The target is a bacterial protein containing an ArsR-type helix-turn-helix domain, a fold typical of DNA-binding regulators. Its site runs from helical R64 and C65, through loop residue D67, along strand residues V69 to Q74 and into the G75–R76 loop, and also takes in S83 to R86. The binder is a 112-residue nanobody, numbered sequentially rather than by an antibody scheme. All structures and outcomes here are computed, and remain plausible but untested predictions.

Target sequence: MIAKTKIAKTQAANLKVKLFRGFSDHSRMAILNALRSRPLTVNEIVEMTGLTQSNVSNHLGCLRCCDLVVRQQQGRFVYYQLSDERIAKLLDLADELLADVALGVNQCDHYD

Starting nanobody: EVQLVESGGGLVQAGGSLRLSCVASGIIVEFRIMAWYRQPPGNERDWVATIGLGSPTYADSVKGRFTVSRDNAKNTLYLQMNSLEPEDTATYYCWDNRRDIWGQGTLVTVSS

Modelled complex:
């Protein structure tokens, strides 16, 4: 029982680390931030982020494979959107936290 | 190795109903982000409905008339289409978000 509970907690922690690794790329974070308000085409994401079209397309592929974004074609346009509103809420909460801890985060060298 | 096979299309009079099926192999449909699309003759493929992590979502043109669901025991995605209109005439496709894989489609013709 205790060993089973420890294994389950370790597996959940490992999955959470993997989830946050999906967020912790500069290009993917910029794309996810752009998608917080509405569905966007690749061209709109390129305009909002300043990333190249190939870079945006590649990262959208990665995000889609991880179930973080959904592709949706409407007529001749292909839109991308966050797969779940909880993704936007998580980013909202991160922004709220950063309002308090931004100085410490900015000065930290451990994650570069 | 991953296949999506749509069925259940056919000719139906306006006001009628059809249920489309998408049998999946090589993936498990439970908790998977999947969608139905349709391609009217001579036109682009259009999004119809998505089922996945949260509540299903629908295109405005089909809300209240179409219902997407899945049967996990049969590894099958369904599209229940009610109150069909001639504008619903199209080839209907099942699509998997993670793999970006399409079925071969099933034709629905709605006559007035």

At the start, binder framework residues Y37 and E44 to W47 lie along target R71 to R76. In CDR3, N97 hydrogen-bonds to target R64, V69 and R71, while R98 and D100 form salt bridges with target D67 and R71, respectively. CDR1 residue I33 rests on target D67 and V70. Each candidate edits the binder and is compared with the running best, initially this design.

T50S/L53I/R98G/D100E greatly weakens predicted binding. No reliable pose emerges, so new contacts cannot be read. Glycine cannot supply the salt bridge from binder R98 to target D67, a plausible cost, though the four edits cannot be separated.

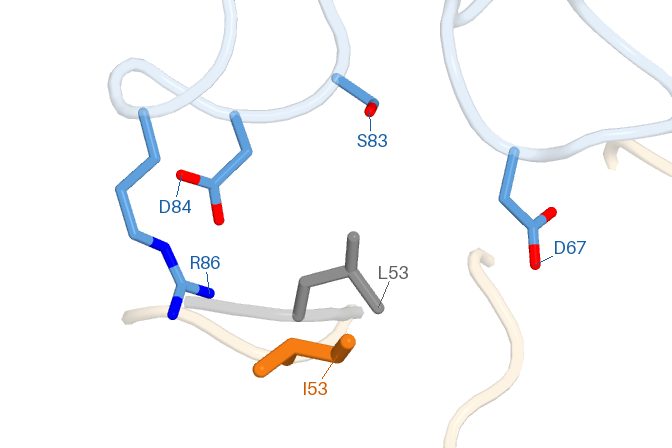
L53I overlaid on the earlier pose near target D67, S83, D84 and R86, with the old side chain gray, the new one orange and target residues blue. Dashes in these pictures mark polar contacts in a single prediction; only those that persist from model to model count as bonds in the text.

It would seem that L53I alone leaves predicted affinity lower. The CDR2 leucine only grazes target D67, S83 and D84, yet its isomer yields no dependable pose. Branching nearer the backbone may suit this position poorly.

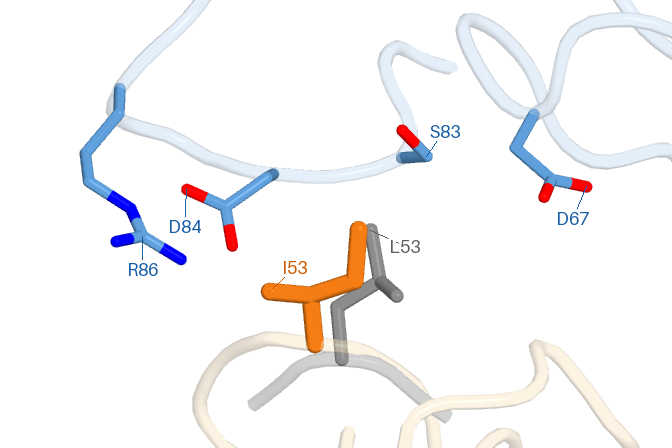
L53I beside target D67, S83, D84 and R86.

In silico, I33H/L53V/W95D/R98F should lower affinity sharply. The model cannot place this variant with confidence. It replaces the binder side chains that meet target V70, R71 and D67, and any of these losses could matter.

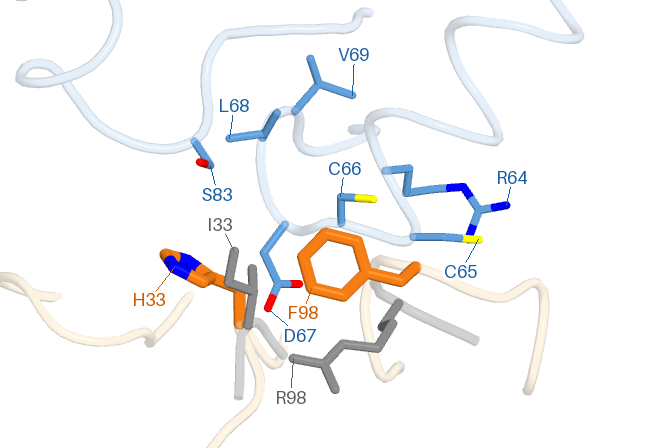
R98F and I33H overlaid on the earlier pose, near target R64, C65, D67 and S83.

L53M makes predicted binding much weaker. Methionine is hydrophobic like leucine but more flexible, and no pose is resolved. The light original contacts do not explain so large a drop.

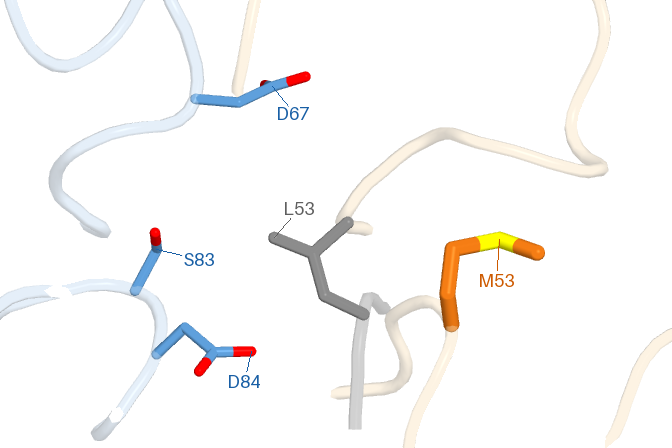
L53M overlaid on the earlier pose, near target D67, S83 and D84.

In our computational screen, R99L is predicted to strengthen binding. Both side chains at this CDR3 position only brush target R64, while binder L53 now packs against target D84. Removing a positive charge near a target arginine may help, although the contacts do not establish this. The R99L design becomes the running best.

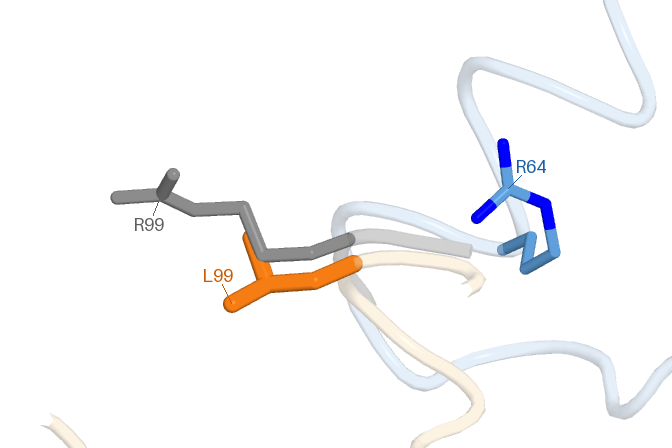
R99L beside target R64.

With R98L, the binder's predicted affinity falls steeply. In the running best, R98 packs on target C65 and hydrogen-bonds to its backbone, while its own backbone bonds to target R64. The leucine variant has no reliable pose, suggesting that this helix end needs a long side chain able to donate hydrogen bonds.

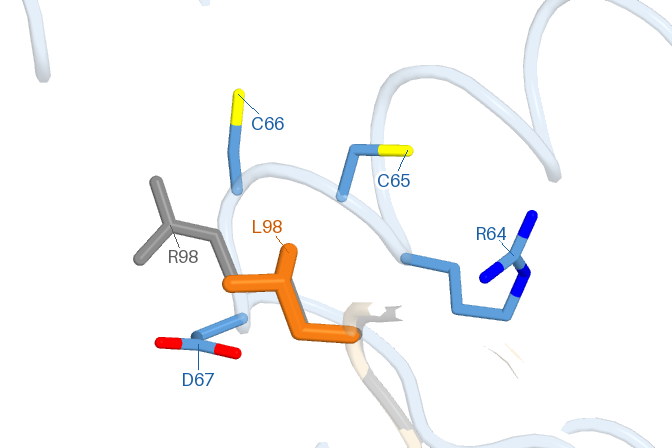
R98L overlaid on the earlier pose, near target R64, C65, C66 and D67.

N97S severely weakens predicted binding. Binder N97 hydrogen-bonds to the backbone of target V69 and R71 and packs on R64 and V70. Serine gives no trustworthy pose, probably because its short hydroxyl cannot replace an amide that both donates and accepts bonds along a strand.

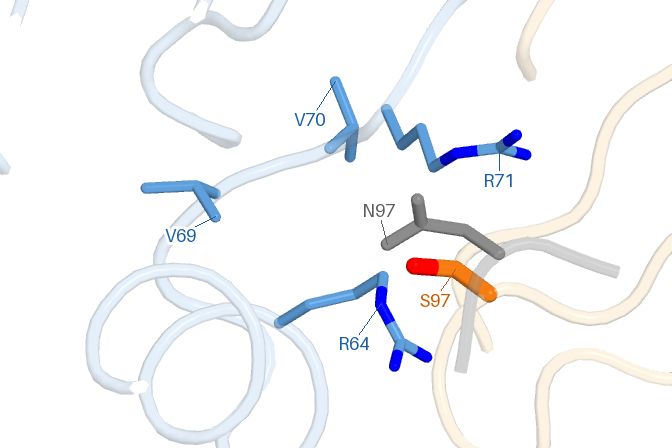
N97S beside target R64, V69, V70 and R71.

It would seem that F31L/T50S/R98Q/L99R leaves predicted affinity far lower. The pose is again undetermined. Binder F31 and T50 have only marginal contacts, so losing R98 and restoring the charge at 99 are natural suspects, though neither is isolated here.

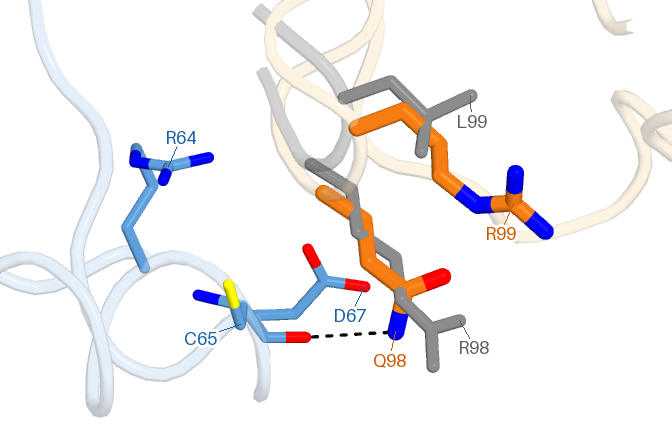
R98Q and L99R near target R64, C65 and D67.

In silico, F31L/R32K/L53F/G54Q should raise affinity substantially. In CDR2, F53 packs across target D67, S83 and D84, where leucine packed only on D84. Binder Q54 turns a faint contact into packing on target D84 and a hydrogen bond to the E85 backbone. In CDR1, position 31 loses its slight touch on target D67 and position 32 acquires one.

Elsewhere, binder N97 and R98 gain contacts with target D67, and binder D100 with target R64. Binder Y37 loses its bond to target R71, and binder N97 its packing on target R64. Broader CDR2 coverage is a likely explanation, but no single edit can take the credit. All four join R99L in the running best.

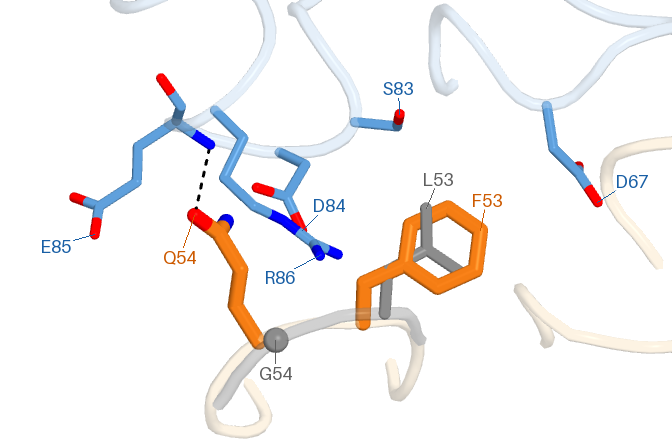
L53F and G54Q against target D67, S83, D84, E85 and R86.

I33H/T50V/F53V/L99F makes predicted binding much weaker. Binder H33 adds a hydrogen bond to target D67, but V53 barely reaches target D84 and R86. The bonds from binder Q54 to target E85 and from binder N97 to target D67 disappear, while positions 50 and 99 stay peripheral. The new bond apparently cannot offset these losses.

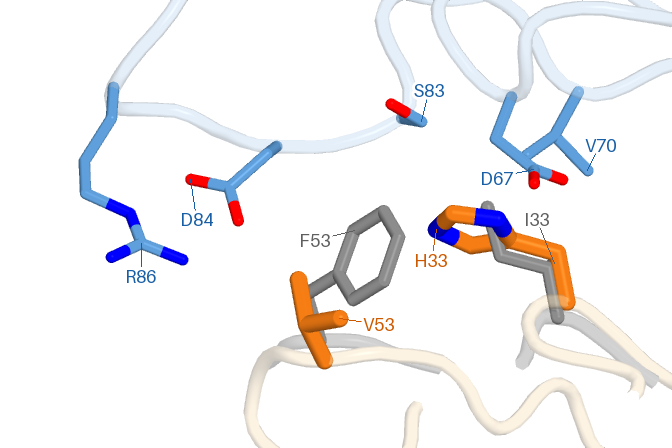
I33H and F53V near target D67, V70, S83, D84 and R86.

In our screen, K32A/F53Y/Q54N/D100E is predicted to weaken binding greatly. Binder Y53 hydrogen-bonds to target D67 but packs on M1 instead of the former patch. The shorter N54 bonds to target D84 rather than the E85 backbone, and A32 makes no stable contact. Binder E100 forms salt bridges with both target R64 and R71, so extra charge pairing does not rescue this combination.

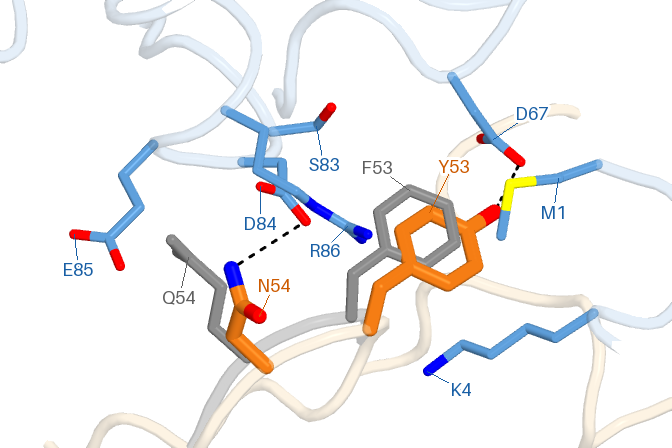
F53Y and Q54N near target M1, D67, S83, D84 and E85.

Under I33L/Q54V/N97L/R98A, predicted affinity falls sharply. No credible pose is found. Three polar binder side chains become nonpolar and can no longer donate hydrogen bonds, including those from positions 54 and 97 to the target backbone.

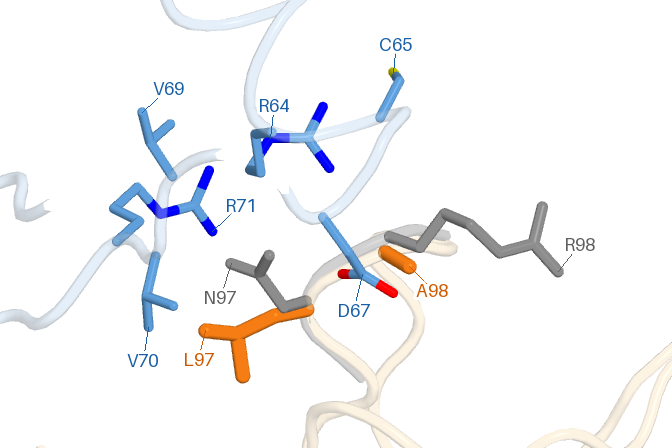
N97L and R98A overlaid on the earlier pose, near target R64, C65, D67, V69, V70 and R71.

F53I/N97D/R98F/D100T greatly weakens predicted binding. The variant cannot be placed reliably. Aspartate at binder position 97 lacks the amide donor and would bring negative charge near target D67, while threonine at 100 cannot form the salt bridge with target R71. Their individual effects are unknown.

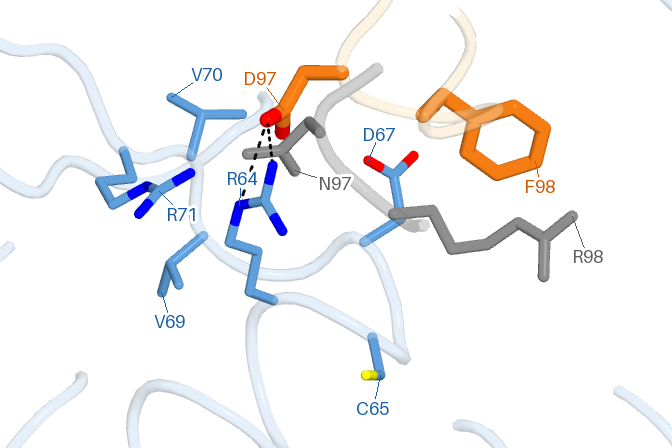
N97D and R98F near target R64, C65, D67, V69, V70 and R71.

It would seem that F53D leaves predicted affinity far lower. The ring's packing on target D67, S83 and D84 gives way to no stable contact. A short acidic side chain probably both underfills this patch and is repelled by its two aspartates.

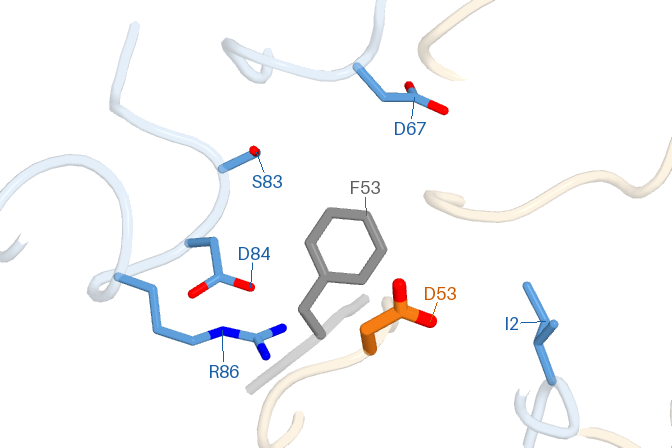
F53D near target D67, S83, D84 and R86.

In silico, E30Y/F53Y/N97S/R98Q should lower affinity markedly. The binder shifts, with Y53 moving to target L82, D84 and E85, and I33 leaving target D67 for Q81 and S83. Binder S97 keeps only its packing on target V70, and neither Q98 nor Y30 holds a contact. Losing the CDR3 hydrogen bonds may be what lets the pose slide.

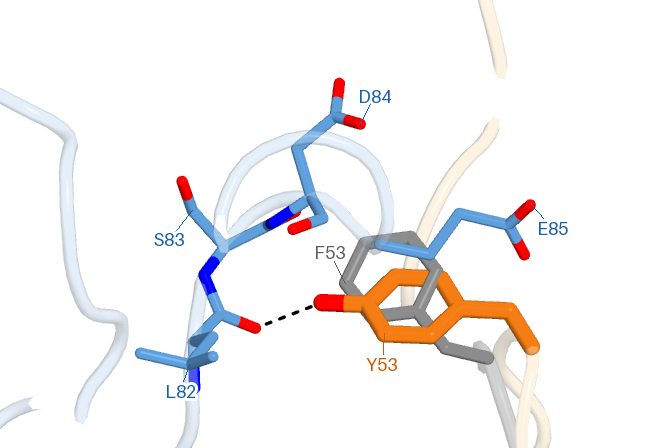
F53Y near target L82, S83, D84 and E85, with the old binder overlaid on the new pose.

F53R makes predicted binding much weaker. Arginine forms a salt bridge with target D84, but gives up the ring's packing and sits near the like-charged target R86. Binder Y37 and R98 regain bonds to the target backbone without compensating. The patch appears to reward shape more than charge pairing.

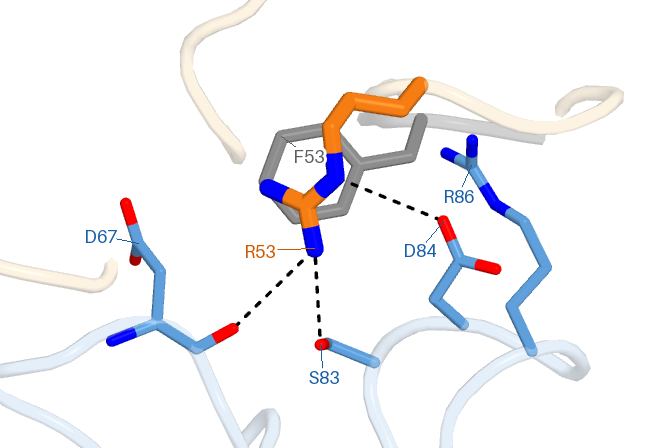
F53R near target D67, S83, D84 and R86.

In our screen, T50S/F53N/L99W/D100E is predicted to weaken binding severely. There is no dependable pose to inspect. Losing the ring at binder position 53 fits the earlier single edits, though the other three may contribute.

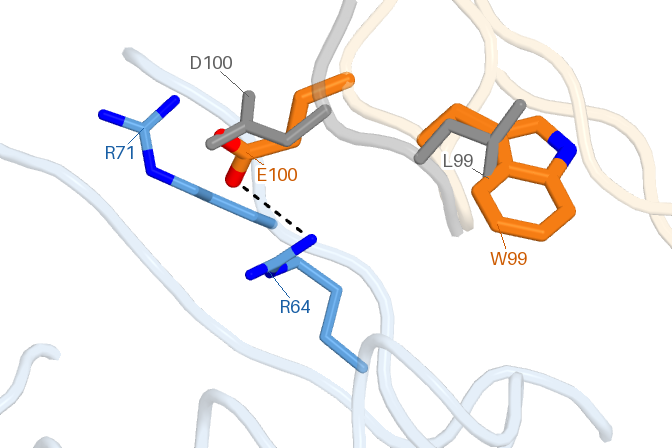
D100E and L99W near target R64 and R71.

The best design overall carries F31L/R32K/L53F/G54Q/R99L. It is predicted to bind far better than the start, with moderate confidence in its interface.

Final nanobody: EVQLVESGGGLVQAGGSLRLSCVASGIIVELKIMAWYRQPPGNERDWVATIGFQSPTYADSVKGRFTVSRDNAKNTLYLQMNSLEPEDTATYYCWDNRLDIWGQGTLVTVSS

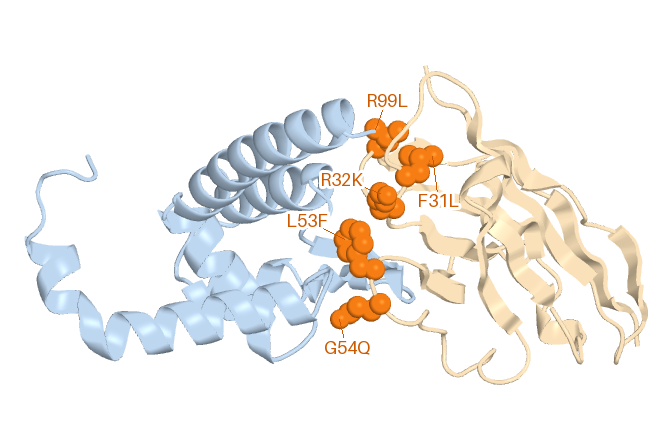
The final complex, with the target pale blue, the binder pale orange and side chains that differ from the start as orange spheres.

The predictions favor a binder that follows the target's strand and covers the patch beside it. Binder Y37, D46 and W47 hydrogen-bond to the backbone of target Q73 and G75, while I33, E44 and W95 pack on target V70, R76 and R71, respectively; none of these was edited alone. In CDR3, the model favors an asparagine amide at 97 for the backbone of target V69 and R71, and arginine at 98 against target C65 and D67. It retains aspartate at 100 opposite target R71, and prefers leucine to arginine at 99, near target R64.

In CDR2, the favored pairing is phenylalanine at 53, spanning target D67, S83 and D84, with glutamine at 54 reaching the target E85 backbone. The predictions argue against charged side chains at 53, shortening N97, replacing R98 with a nonpolar residue, and trading broad packing for an isolated hydrogen bond or salt bridge.